The target was the protein component of ribonuclease P from Candidatus Yanofskybacteria: MALSKQYRLKKDREFKSVFKNGKAFEANFLFIRIKPNGLKVSRFGIAAPSKIFKKAAARNAVKRTVTEALMADMDRIMPGYDVVVGFRKPPVEGSLIKNELLGILKKTKLI

The starting binder was an 88-residue helical miniprotein: HKPMSEAEHLDWLENSGLSPYELLAYADQLAAESEAEEQPEIQRLLDEMAAMQEAVGGGPFSKAQRRVFNRKAARVLALLDRAEAARQ

Computed backbone of the complex, before any changes:
Amino acid sequence: MALSKQYRLKKDREFKSVFKNGKAFEANFLFIRIKPNGLKVSRFGIAAPSKIFKKAAARNAVKRTVTEALMADMDRIMPGYDVVVGFRKPPVEGSLIKNELLGILKKTKLI
Amino acid sequence: HKPMSEAEHLDWLENSGLSPYELLAYADQLAAESEAEEQPEIQRLLDEMAAMQEAVGGGPFSKAQRRVFNRKAARVLALLDRAEAARQ
Repeated sequence: MALSKQYRLKKDREFKSVFKNGKAFEANFLFIRIKPNGLKVSRFGIAAPSKIFKKAAARNAVKRTVTEALMADMDRIMPGYDVVVGFRKPPVEGSLIKNELLGILKKTKLI
Repeated sequence: HKPMSEAEHLDWLENSGLSPYELLAYADQLAAESEAEEQPEIQRLLDEMAAMQEAVGGGPFSKAQRRVFNRKAARVLALLDRAEAARQ
């Protein structure tokens, strides 16, 4: 499952702007950066560093898990923000990703 | 549109407030989206950054370590900017 085009940060400029101007929130193995975007939708980028997830299959799996979690609750996520979801380290288990992501989204009031 | 120099990237990074983890994630993601991804120097620098973070085991960098880390990141970003400019 992939995010619909309207929900993706696609340009390097957009991605860079979230890192430059966004507010940071950190958890155990995830971080997010959040920036208001002035649009009617929220957009998401996923940073899963290849130096943390050395196998492409593992990197794609964690990106897919984040994507699926976002899509499952997209209608409940507050619109109007550019968001980067990033990994600080690999999760102990992939099953932990959804709950940590949901926790950060609640803490930041995006849900 | 103009590529930033390594020194300009370093200045931005030192004023950005990005943590080392965020900076590695940022640089690695930009490299992954670039056709310059296979450049040996970019991959070597990213490997060195990751190794530095592993060596501190979740602890903070010293001032000197952070400076070295930021210079490596600035070099990656400058190389990516040059590659992007060459495609346009």

The site combined exposed hydrophobic side chains, those of Phe15, Phe19, Phe31 and Pro49, with many lysines and arginines. The binder's second helix lay across the hydrophobic group, pairing Glu22 with the target's Arg33 and hydrogen bonding through Asp28 to the target's Ser50. Its third helix met the target's Lys51. Every structure and binding outcome described here was computed, not measured.

L30T + D81S likely made the binder looser than the starting design. Leu30 had rested against the target's Phe15 and Lys16, whereas the shorter, more polar threonine held no lasting contact. Position 81 lay off the interface with either residue, so the lost packing was the likelier cause, although it was not tested separately.

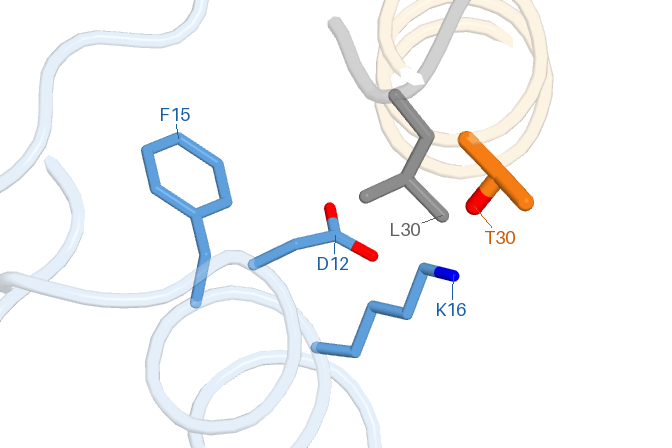
L30T beside the target's Asp12, Phe15 and Lys16, with the old side chain in gray, the new in orange and target residues in blue. Dashes in these pictures mark polar contacts in a single prediction; the text counts only contacts that most of the models share.

The complex with the A25R + D47E + A50L mutant was predicted to hold far less tightly, and the binder could not be placed reliably. Ala25 had sat against the target's Phe31, while Asp47 and Ala50 had flanked its Lys51, the aspartate forming a salt bridge. All three replacements added bulk and may have crowded these contacts.

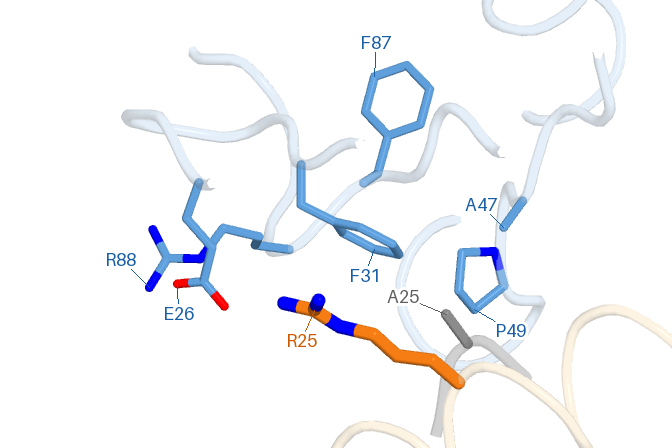
A25R among the target's Glu26, Phe31, Ala47, Pro49, Phe87 and Arg88.

With Y21W + D28N + Q29R, the binder was expected to bind much less tightly. No dependable arrangement of the complex emerged. The original residues had met the target's Arg88, Ser50 and Phe15, respectively. Removing an acid and adding an arginine plausibly suited this basic surface poorly, but the larger ring at position 21 could also have contributed.

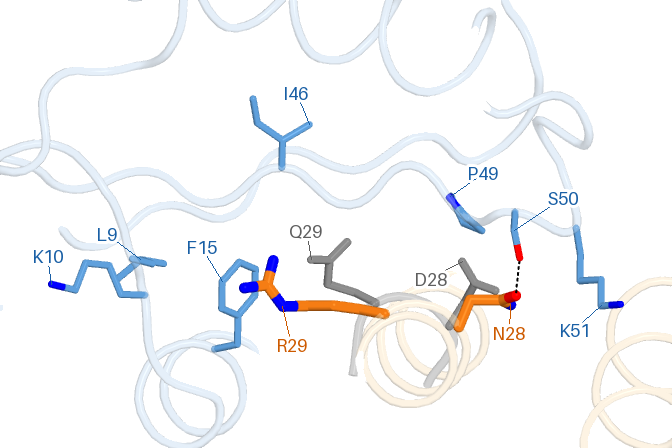
D28N and Q29R with target residues including Phe15, Pro49, Ser50 and Lys51.

Introducing Y21N + Q43A sharply decreased the predicted affinity and left the binding mode uncertain. The mutant gave up both the ring that had lain against the target's Arg88 and the amide that had hydrogen bonded to its Lys51. Either loss might have mattered.

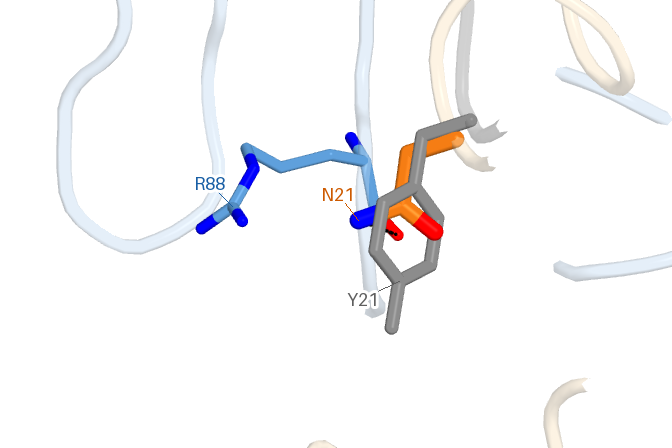
Y21N next to the target's Arg88.

Carrying E54R, the binder was essentially unchanged in modelled binding. Neither side chain kept hold of the target, which probably explained why the charge reversal was tolerated. The replacement was not kept.

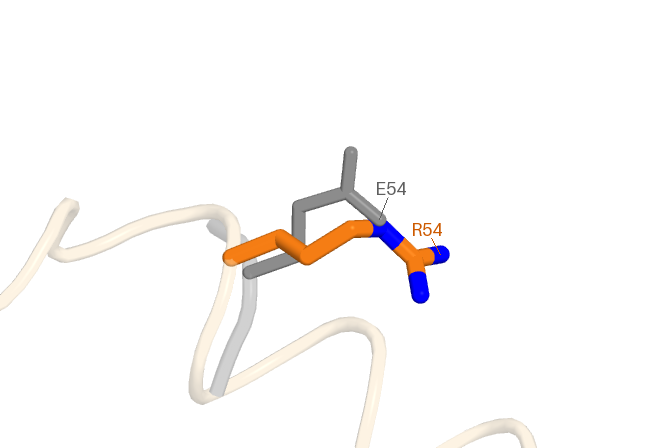
E54R, with no target residue near enough to be drawn.

Q29W + A50Q likely made the binder looser, and its position on the target became unclear. Gln29 had touched the target's Phe15 and Ala50 its Lys51. Both new side chains were larger, suggesting a shortage of room at one site or both.

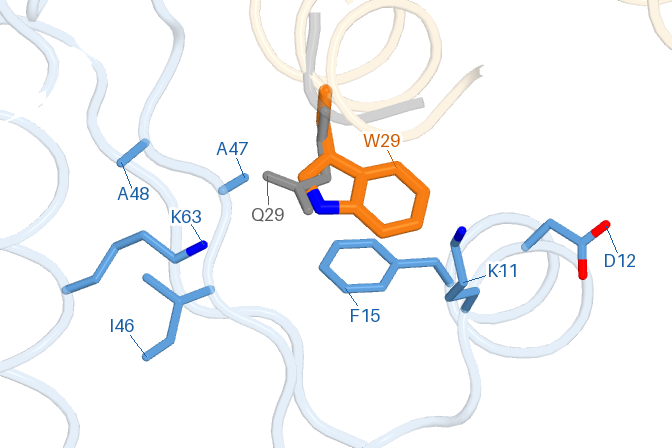
Q29W amid target residues including Phe15, Ile46, Ala47 and Lys63.

The complex with the E33M + G58D mutant was predicted to be tighter, and this became the best design so far. Glu33 had only grazed the target's Asp12, a like charge. Methionine, neutral and flexible, packed against that residue and the neighboring Lys11 and Phe15, although the binder's Tyr26 lost touch with Phe15. Asp58 just reached the target's Lys89. The new packing offered the more visible explanation, but the two replacements were not separated.

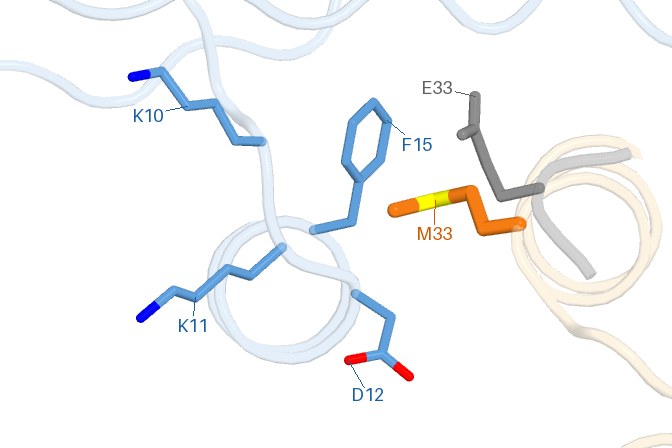
E33M with the target's Lys10, Lys11, Asp12 and Phe15.

With K2R, the binder was expected to bind about as tightly as the best design so far. The exchange preserved the charge at a position with no persistent target contact, and it was set aside.

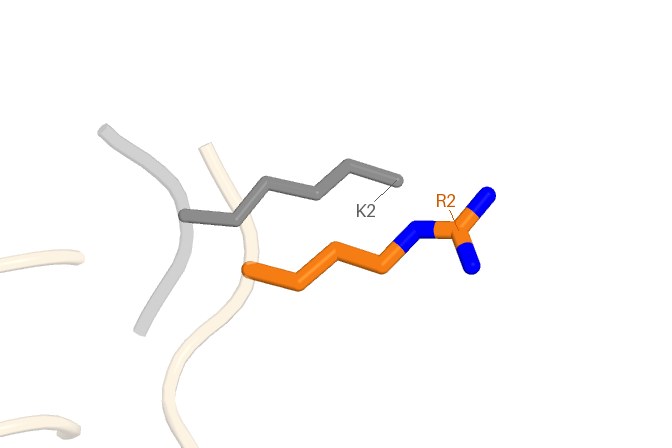
K2R, with no target residue within drawing range.

Introducing A32E left the predicted affinity about the same, and alanine was retained. The glutamate formed a salt bridge with the target's Arg59 where alanine had made no stable contact. An exposed ion pair may repay little more than the cost of displacing water from its charges.

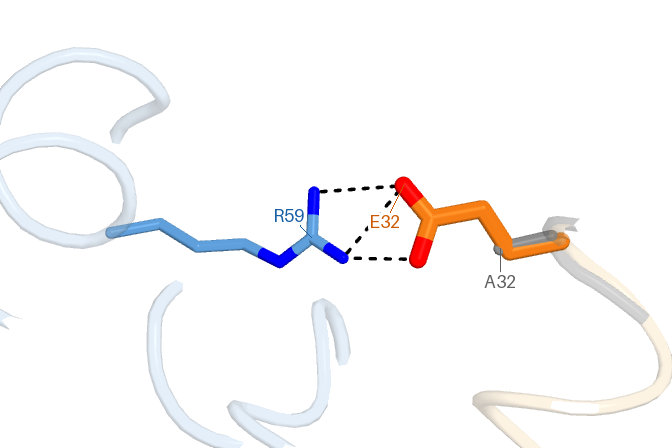
A32E beside the target's Arg59.

Carrying Q29G, the binder was improved in modelled binding, and the replacement was adopted. Glycine only brushed the target's Phe15, against which glutamine had packed, but the binder's Tyr26 and Leu30 both gained contact with that ring. Although glycine usually destabilizes a helix, removing the side chain apparently let its neighbors settle closer. This reading also fitted the poorer mutants that had included arginine or tryptophan here.

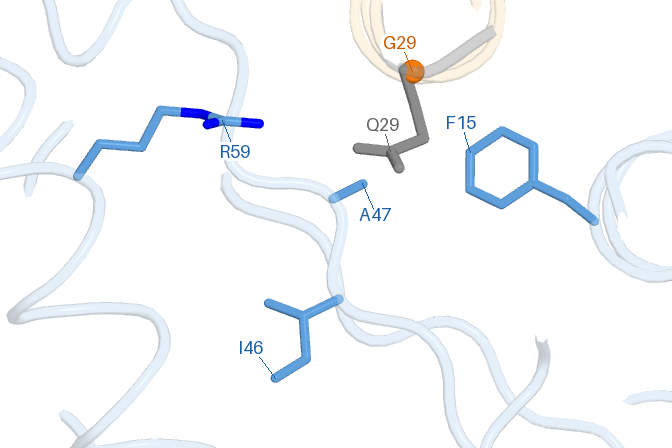
Q29G with the target's Phe15, Ile46, Ala47 and Arg59.

L23V + A32E + F61M likely made the binder tighter, and all three were carried forward. Glu32 now bridged to the target's Lys63 as well as Arg59, while positions 23 and 61 stayed clear of the target. Because A32E alone had been neutral in an earlier background, the gain could have reflected the second salt bridge, the presence of Gly29, or indirect effects of the other two replacements.

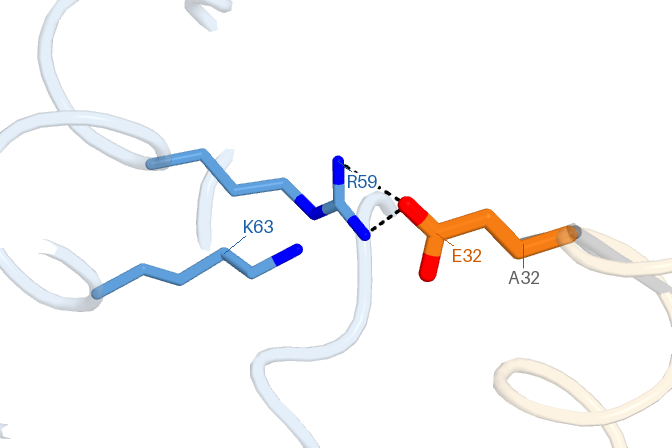
A32E with the target's Arg59 and Lys63.

The complex with the L30Q + D58E mutant was predicted to be far looser than with the best design so far. Gln30 exchanged leucine's packing on the target's Asp12, Phe15 and Lys16 for a hydrogen bond to the backbone of Lys11, and the binder's Met33 also left Phe15. Glu58 kept the salt bridge that Asp58 had by then formed with the target's Lys89 and added one to Arg88. As with threonine, a polar residue at position 30 seemed a poor substitute for hydrophobic cover.

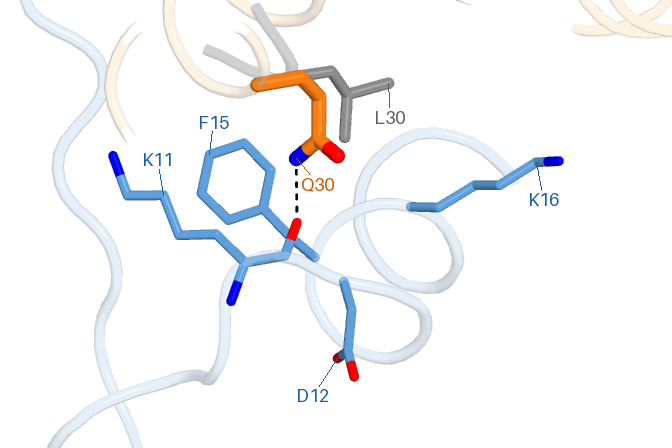
L30Q with the target's Lys11, Asp12, Phe15 and Lys16.

With Q43N + E84L, the binder was expected to bind about as tightly, and the pair was not adopted. Asparagine preserved the hydrogen bond to the target's Lys51, and leucine removed a like charge from beside its Asp12. The binder's Asp28 and Glu37 gained salt bridges to the target's Arg59, again without evident benefit.

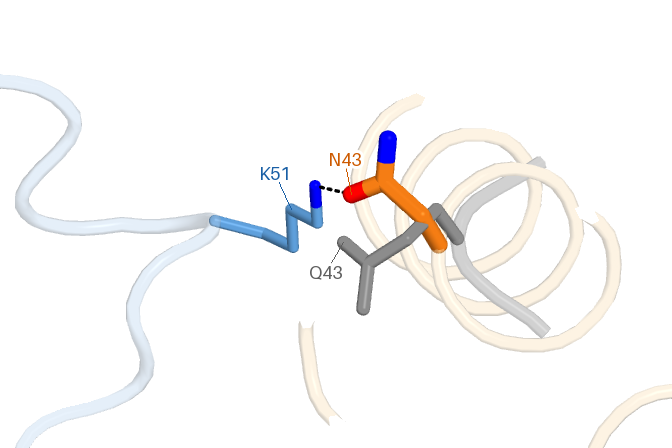
Q43N next to the target's Lys51.

Introducing E35G + Q43N + E54R increased the predicted affinity, giving a new best design so far. Asn43 again bonded to the target's Lys51, Gly35 made no steady contact, and Arg54 came close to a like charge, the target's Lys54. Elsewhere, the binder's Tyr21 gained a hydrogen bond to the target's Glu26 and packing on Phe31. Since the other two replacements had appeared in neutral mutants, the loop glycine may have allowed a better seating, but it was never tested alone.

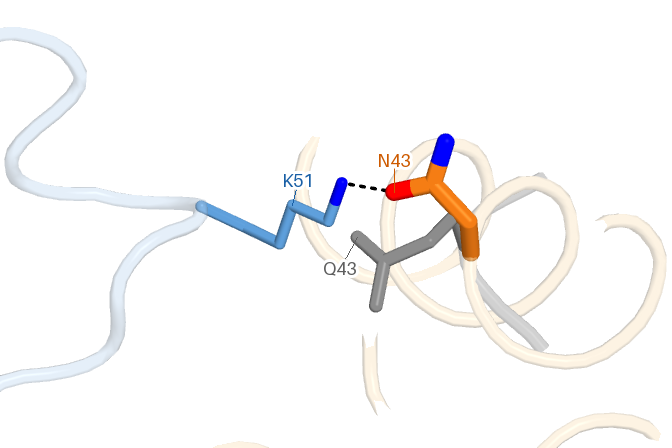
Q43N and the target's Lys51.

Carrying Y21I + L46D + A50D + D58Q, the binder was severely impaired in modelled binding. Tyr21 had packed on the target's Glu26, Phe31 and Arg88 and hydrogen bonded to both charged residues; isoleucine kept only the packing on Arg88. Gln58 lost the salt bridge to the target's Lys89. Neither new aspartate formed one with its Lys51, which also lost contact with the binder's Asn43 and Asp47. Nearby negative charge apparently could not make up for these losses.

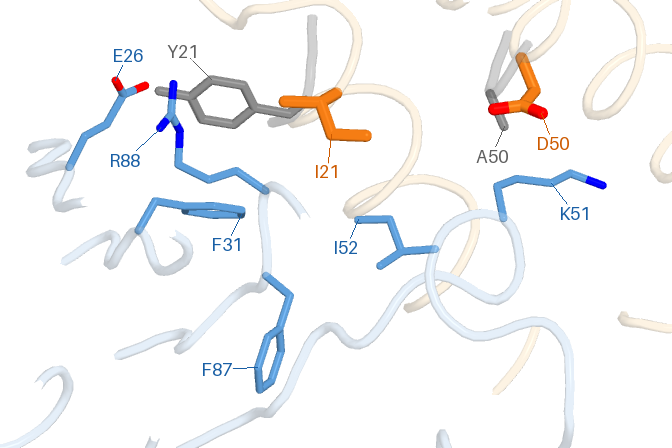
Y21I and A50D with the target's Glu26, Phe31, Lys51, Ile52, Phe87 and Arg88.

S19A + S34A + Q39D + Q53L likely made the binder tighter, and all four were kept. None of the new residues held a contact with the target, and position 53 lost a glancing one with its Arg88. The binder's Leu24 shifted from the target's Ile52 to Pro49, while Asp28 gained a salt bridge to Arg59 and Glu37 a hydrogen bond to Ser50. Any effect was presumably indirect, and the contacts did not reveal which replacement was responsible.

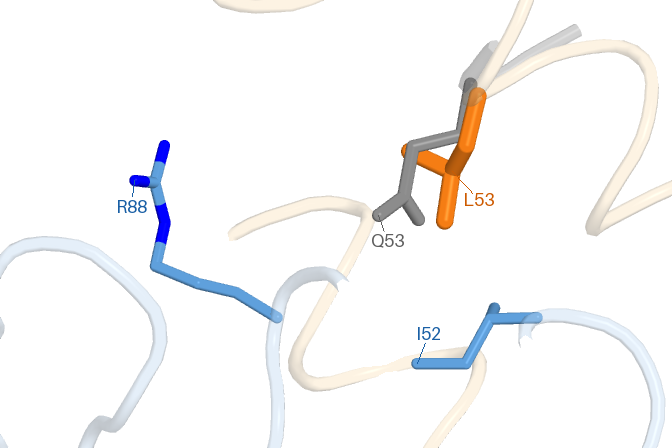
Q53L near the target's Ile52 and Arg88.

That mutant was the best design overall, with a confidently modelled interface and far better predicted binding than the start. Its sequence was: HKPMSEAEHLDWLENSGLAPYEVLAYADGLAEMAGAEEDPEINRLLDEMAAMLRAVGDGPMSKAQRRVFNRKAARVLALLDRAEAARQ

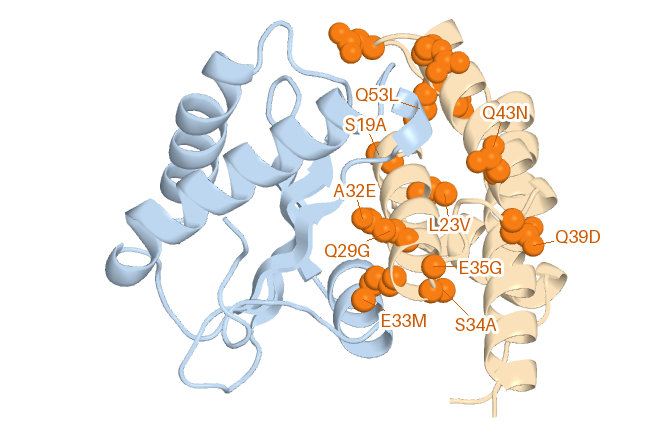
The final complex, with the target in pale blue, the binder in pale orange and side chains that differ from the start as orange spheres.

The predictions favored a second helix that fitted closely over the target's aromatic residues. Tyr26, Leu30 and Met33 covered the target's Phe15, with glycine at position 29 leaving them room. A small Ala25 lay on the target's Phe31, and Tyr21 offered both a ring and a hydroxyl to the patch around Glu26 and Arg88. Around this core, the favored binder placed Glu22 at the target's Arg33, Asp28 and Glu37 at Ser50 and Arg59, Glu32 at Arg59 and Lys63, and Asp58 at Lys89. An amide at position 43, together with Asp47 and Ala50, held the target's Lys51.

Judging mostly from combined replacements, the predictions disfavored polar residues at position 30, added bulk at 25, 29 or 50, and replacement of Tyr21. On this basic surface, extra salt bridges appeared to be no substitute for close hydrophobic packing.